# Designing a minibinder against a single-stranded DNA-binding protein

The target is a single-stranded DNA-binding protein from an uncultured Fusobacterium species.

Target sequence: MNKTIFTGRLVKDVEFKDGEKKYARFTIAVNEKVGDKTNVYYANHIAFGPLAELVSKYLKKGSKVLVEGKFTQNQDKDKRDQISFVAEKVEFLDPKDKTQENGEFPF

Starting binder sequence: HHDSPEVRARKRAMFARLMAEVDARVRDIFARARAKGVSPKTMEDLATVTHFLYNPLGYRFNNSEGKSVAQLRRELRIVREDILGMMERLIQ

This is the structural model for those sequences.
Amino acid sequence: MNKTIFTGRLVKDVEFKDGEKKYARFTIAVNEKVGDKTNVYYANHIAFGPLAELVSKYLKKGSKVLVEGKFTQNQDKDKRDQISFVAEKVEFLDPKDKTQENGEFPF
Amino acid sequence: HHDSPEVRARKRAMFARLMAEVDARVRDIFARARAKGVSPKTMEDLATVTHFLYNPLGYRFNNSEGKSVAQLRRELRIVREDILGMMERLIQ
């Protein structure tokens, strides 16, 4: 099994490359409560194809998201292993709590 | 923010109609994809886009305080055509 699930906010706007292969890079800040402290971890993501286009169009700095993906690593040109996450599903999270009038949205 | 109850009701009714149209178009796209025998990769891509589809529409509806019904409908139609257009291109 190779599955990651993070919630967090984008730290900056999505970097999108629209060439022979579409891809997008984005980083989310993941908050974790440990005792009475909050730790922040930065998870670097890459998305491919249609998902890359979607995240680049619809996410921005500060967007709160749930990202399902997988752990990967590759070597950069200096032959060092670089850890990244491949995004497979992305879901907007509402930036504020909102009372639903009938317990769910009309769709 | 101060949408009147009448404006809120009109926004809900408009959103419900728009989402019903989205649902119908998604079903038609998947039916056409199955009939054409598109690749497993294309079916995965369709599923990915469909999983994403409702979020930007719902987000804009839920954050529409102060916008007119007409302005919100226009913004939702832009998102709808963008995402459904992507799905149509995937099955060509």

Every structure and binding outcome here is predicted by computation, and none is measured.

## 1. H51→Q

Would you keep the binder mutation H51→Q or drop it?

Prediction: Drop it; binding suffers badly.

In the starting binder, H51 on helix 2 rests against target strand residue K89. With glutamine, no reliable bound arrangement emerges, suggesting that a flexible amide cannot replace the flat ring. The starting binder remains the template, the best design so far, on which each mutant is built.

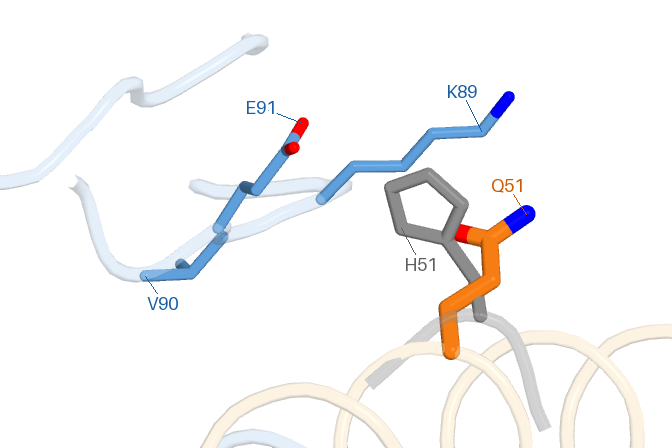
H51→Q laid onto the template's pose, with the old side chain gray, the new one orange and target K89, V90 and E91 blue. Here and below, any dashes link polar atoms that lie close in one sampled model; the description keeps to bonds found in a majority of the models.

## 2. N55→S and V79→I

Weaker or stronger: the binder with N55→S and V79→I?

Prediction: Stronger, and both mutations enter the template.

On helix 2, serine keeps asparagine's contact with target E91 and its hydrogen bond to the target F92 backbone, but gives up packing against F92. On helix 3, the larger isoleucine meets target Y58, as valine does. The binder shifts, perhaps into a better fit, though neither mutation can be credited alone.

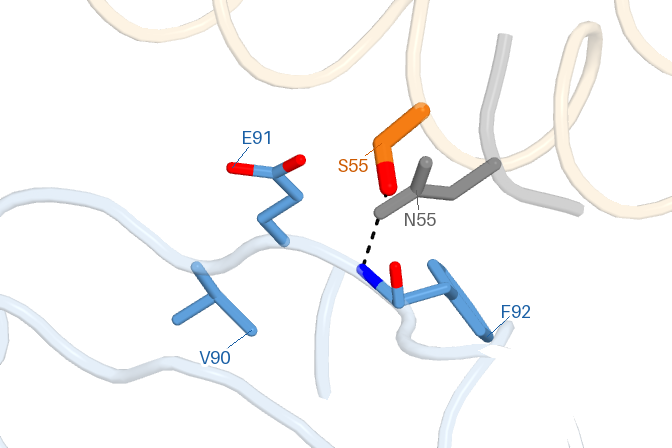
N55→S beside target V90, E91 and F92.

## 3. N62→M

If the N62→M mutant were built, would it bind better than the template?

Prediction: Probably not; it would fall short.

Binder N62, at the end of helix 2, only grazes target F105. Methionine brushes target P106 as well, but such glancing contact may leave its greasy side chain mostly exposed.

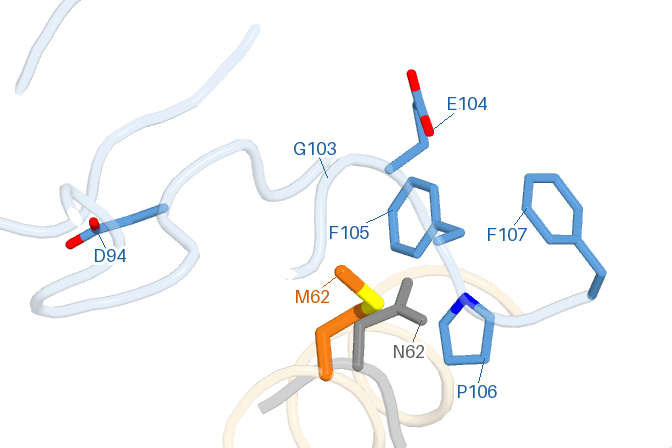
N62→M near target D94 and G103 through F107.

## 4. I83→Q

Is I83→Q a mutation to keep or to drop?

Prediction: Drop it; binding falls sharply.

Binder I83 on helix 3 nestles against L54 and Y58 on the target's helical face. The mutant cannot be placed with confidence, probably because a polar amide is costly to bury against that hydrophobic patch.

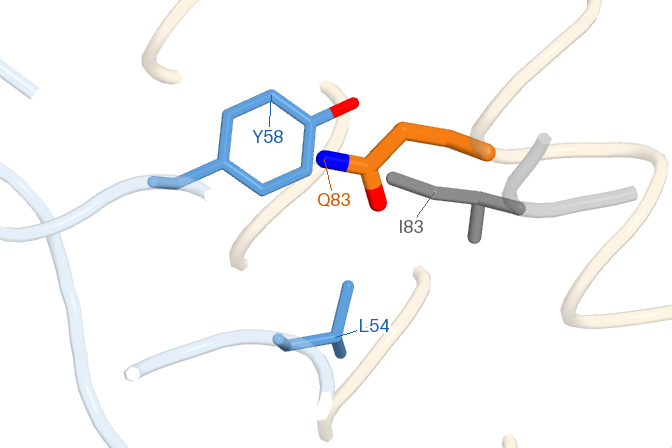
I83→Q beside target L54 and Y58.

## 5. F52→R and F61→I

Do F52→R and F61→I together make binding weaker or stronger?

Prediction: Much weaker.

Both sit on helix 2. Binder F52 fits among target L54, Y58, V90 and F92, whereas binder F61 merely skims target F107. The mutant yields no convincing complex. A charge in the hydrophobic cluster is the likelier culprit, but the pair does not isolate it.

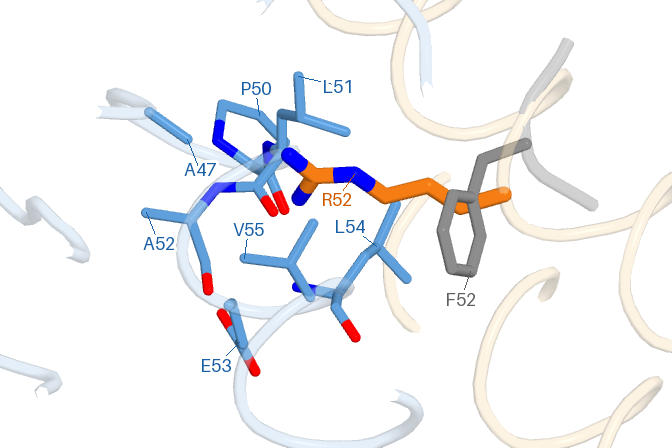
F52→R laid onto the template's pose, near target P50, L51, L54 and V55.

## 6. F61→H and I79→P

Would a binder built with F61→H and I79→P beat the template?

Prediction: Probably not; it would fall far short.

Histidine replaces a ring in faint contact with target F107, and proline replaces a side chain leaning on target Y58. No dependable binding geometry results. Proline lacks the backbone NH that helical hydrogen bonding needs, so it may disrupt helix 3, though histidine could share the blame.

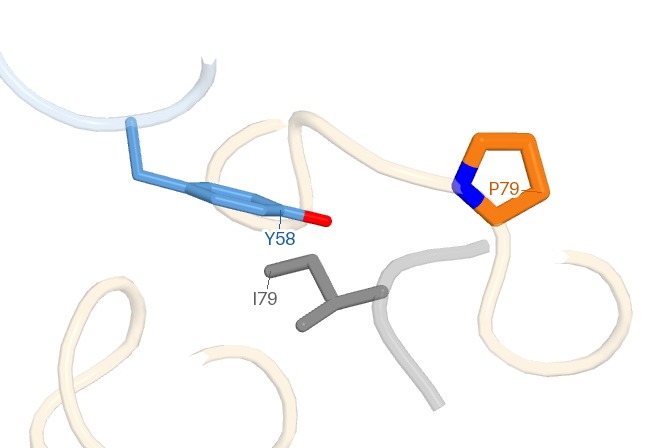
I79→P laid onto the template's pose, beside target Y58.

## 7. K67→Y

Would you keep K67→Y or let it go?

Prediction: Keep it; binding improves, and Y67 joins the template.

Neither lysine nor tyrosine at this loop position touches the target consistently. Elsewhere, binder Y59 gains contact with target P106, while binder R60 meets target F107 and hydrogen-bonds to its backbone. The benefit therefore looks indirect, perhaps arising from the loop's shape.

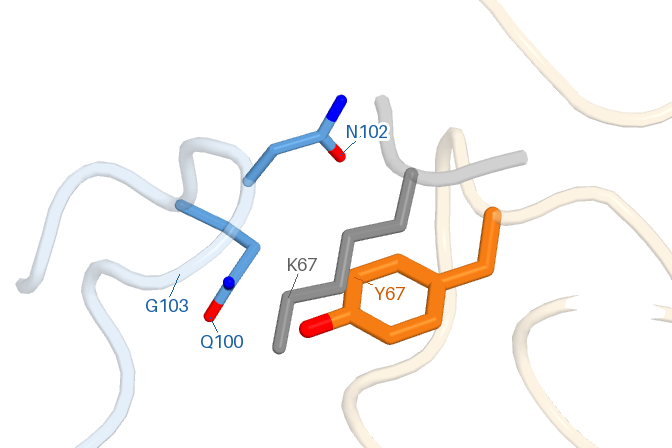
K67→Y with target Q100, N102 and G103.

## 8. I79→P

Weaker or stronger: the binder with I79→P alone?

Prediction: Far weaker.

Binder I79 now reaches target Y58 and F107. Proline retains only Y58, and binder N63 loses touch with target F105. Proline is thus damaging without any change at binder position 61, consistent with a distorted helix 3.

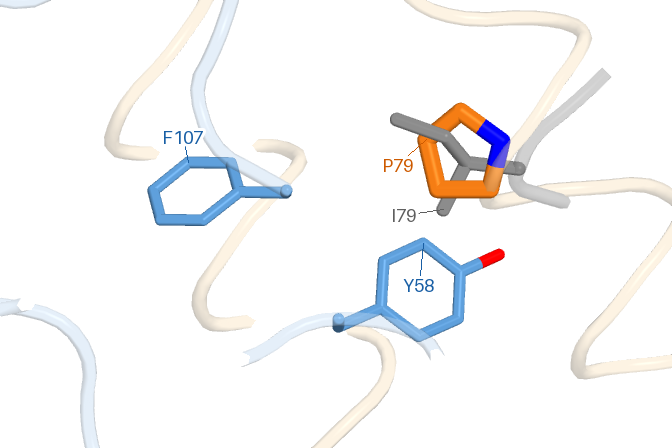
I79→P with target Y58 and F107.

## 9. H51→P

Suppose we built H51→P: would it outdo the template?

Prediction: Probably not; it would trail by a wide margin.

The ring that lies against target K89 is gone, and the binder's placement becomes uncertain. Proline may kink helix 2, but helix-friendly glutamine also fares badly here, so losing histidine itself probably matters.

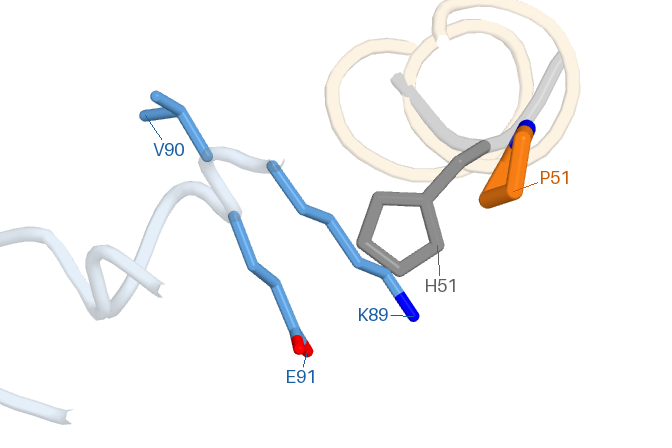
H51→P beside target K89, V90 and E91.

## 10. N62→S and E65→P

Keep or drop the mutant carrying N62→S and E65→P?

Prediction: Drop it; binding suffers greatly.

Serine loses asparagine's light touch on target D94, while binder Y59 gains contact with that residue. Binder loop position 65 has no lasting partner before or after. These contacts do not explain so large a loss; proline might constrain the loop unfavorably, but either mutation could be responsible.

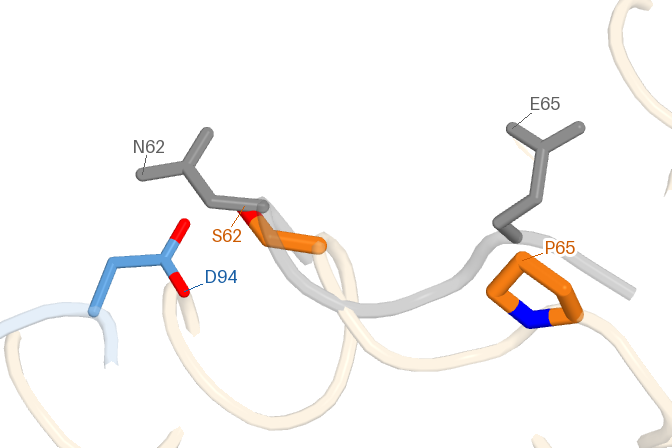
N62→S and E65→P with target D94.

## 11. R60→K

Is binding weaker or stronger with R60→K?

Prediction: Neither, so the template keeps arginine.

Binder R60 on helix 2 lies against target F105 and F107 and hydrogen-bonds to the F107 backbone. Lysine preserves the charge but holds none of these contacts steadily, suggesting that this grip on the target's tail is worth little.

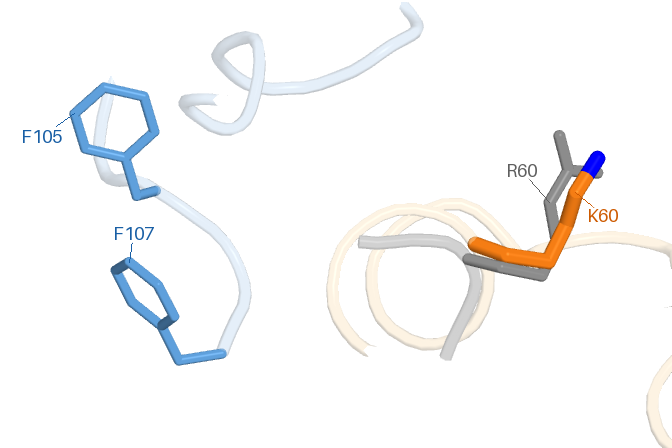
R60→K with target F105 and F107.

## 12. Y59→E

Assuming the Y59→E mutant were made, would it bind more tightly than the template?

Prediction: Probably not; it would be much weaker.

Binder Y59 on helix 2 spreads across target F92, L93, P95 and F105 through F107. Glutamate, smaller and charged, engages none of them steadily and seems ill suited to this nonpolar surface. The binder shifts, and its residues 56 and 60 let go of target F107. New contacts, including a hydrogen bond from binder N62 to target D94, evidently do not compensate.

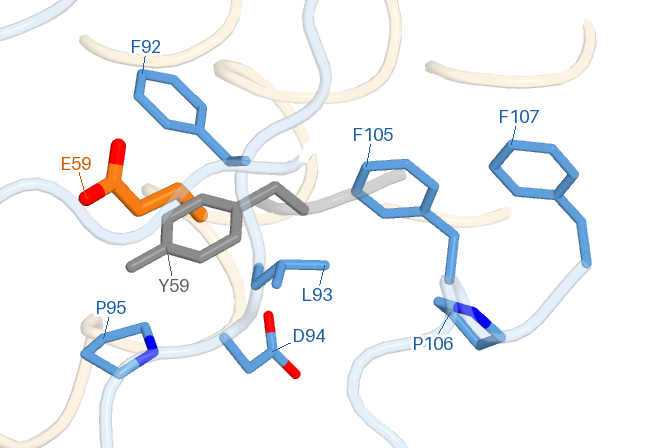
Y59→E with target F92 through P95 and F105 through F107.

## 13. S55→Y and Y67→E

Should S55→Y with Y67→E stay or go?

Prediction: It should go; binding drops steeply.

Binder S55 touches target E91 and hydrogen-bonds to the target F92 backbone, while binder Y67 has no regular partner. The mutant finds no trustworthy fit. Tyrosine may be too bulky so near the target strand, but the helpful Y67 disappears too, so the causes cannot be separated.

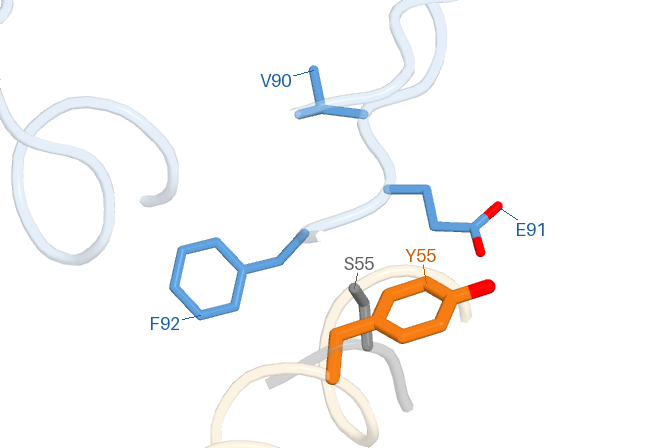
S55→Y beside target V90, E91 and F92.

## 14. R60→K and E65→K

Weaker or stronger: R60→K combined with E65→K?

Prediction: Neither, and the template stands.

This time binder K60 preserves arginine's contacts with target F105 and F107, hydrogen bond included, while binder Y59 slips off target L93. Binder position 65 stays unengaged with either charge. Mutants with K60 come out even with or without its tail contacts, which again suggests those are dispensable.

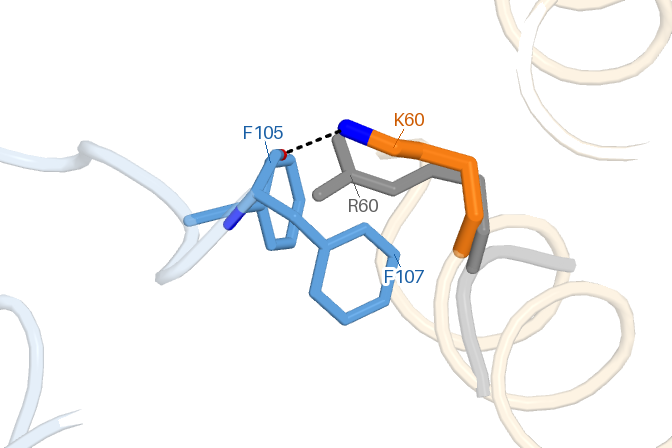
R60→K in the double mutant, with target F105 and F107.

## 15. P56→I

Would a binder made with P56→I beat the template?

Prediction: Most likely yes, and by a large margin. It becomes the template.

Binder P56 on helix 2 touches target F92 and F107; isoleucine instead bridges target Y58 and F92. It plausibly fills the space between those rings while restoring a backbone NH to the helix. Contacts are also lost, between binder V49 and target P50 and between binder Y59 and target P106 and F107, so central packing seems to outweigh contacts at the edges.

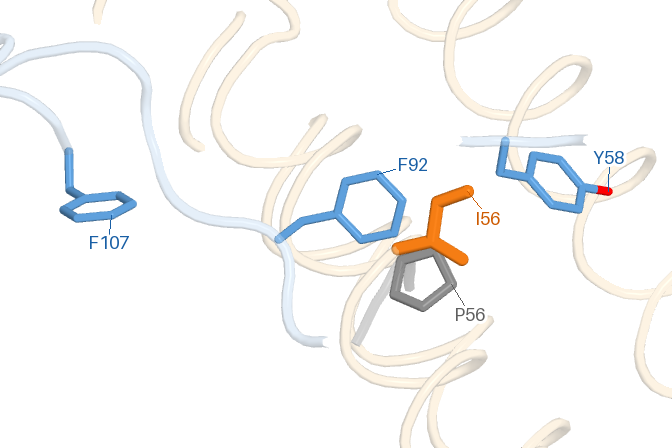
P56→I with target Y58, F92 and F107.

## 16. I56→L

Would you keep or drop I56→L?

Prediction: Either way; binding hardly shifts, and I56 stays.

Leucine reaches the same target residues, Y58 and F92, although binder I79 loses contact with target Y58. Both isomers are hydrophobic and fit a helix better than proline, so their branching appears to matter little.

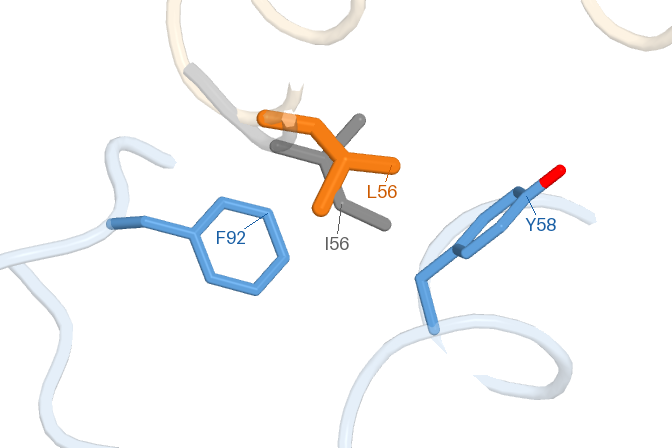
I56→L beside target Y58 and F92.

## 17. R12→T

Does R12→T leave binding weaker or stronger?

Prediction: Neither, so R12 remains.

Binder R12 on helix 1 forms a salt bridge with target E101 in the starting design, but has no stable partner in the template. Threonine finds none either, so there is apparently little to lose.

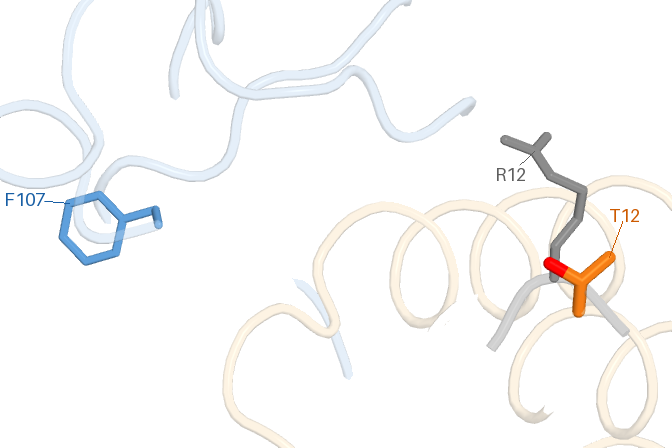
R12→T with target F107.

## What the target wants from a binder

The best design is mutant 15, which carries N55→S, P56→I, K67→Y and V79→I. It is predicted to bind far better than the starting binder, with a confidently modelled interface.

Final binder sequence: HHDSPEVRARKRAMFARLMAEVDARVRDIFARARAKGVSPKTMEDLATVTHFLYSILGYRFNNSEGYSVAQLRRELRIIREDILGMMERLIQ

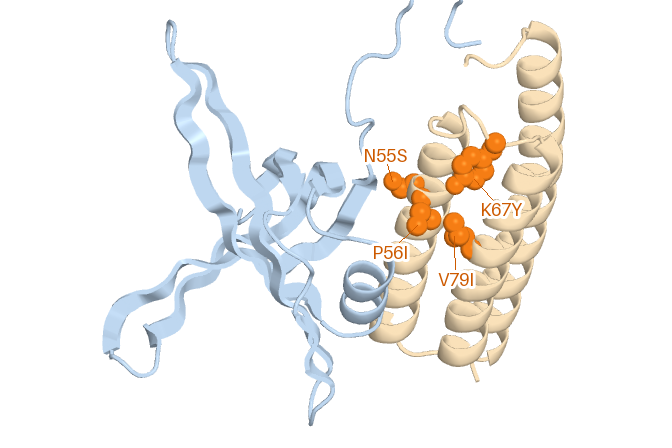
The final complex, with the target pale blue, the binder pale orange and the side chains that differ from the start as orange spheres.

The predictions favor hydrophobic coverage of target L54, Y58 and F92. On binder helix 2, that means aromatic F52, isoleucine or leucine at 56, and Y59 extending to target L93 and P95. Helix 3 contributes I79 and I83.

Around this core, they favor binder H51 against target K89, and a small hydrogen-bonding side chain at 55 facing the target F92 backbone, although serine's gain is seen only together with V79→I. Binder Y67 appears to help indirectly. Binder D82 forms a salt bridge with target K57 and a hydrogen bond with target Y58, but no mutant tests its value.

The predictions disfavor charged or strongly polar replacements at binder positions 59, 83 and probably 52, proline at helical positions 51, 56 and 79, and possibly bulk at 55. Both mutants that replace binder N62 also lose ground. Contacts with the target's tail, F105 through F107, look expendable so long as the hydrophobic core stays well covered.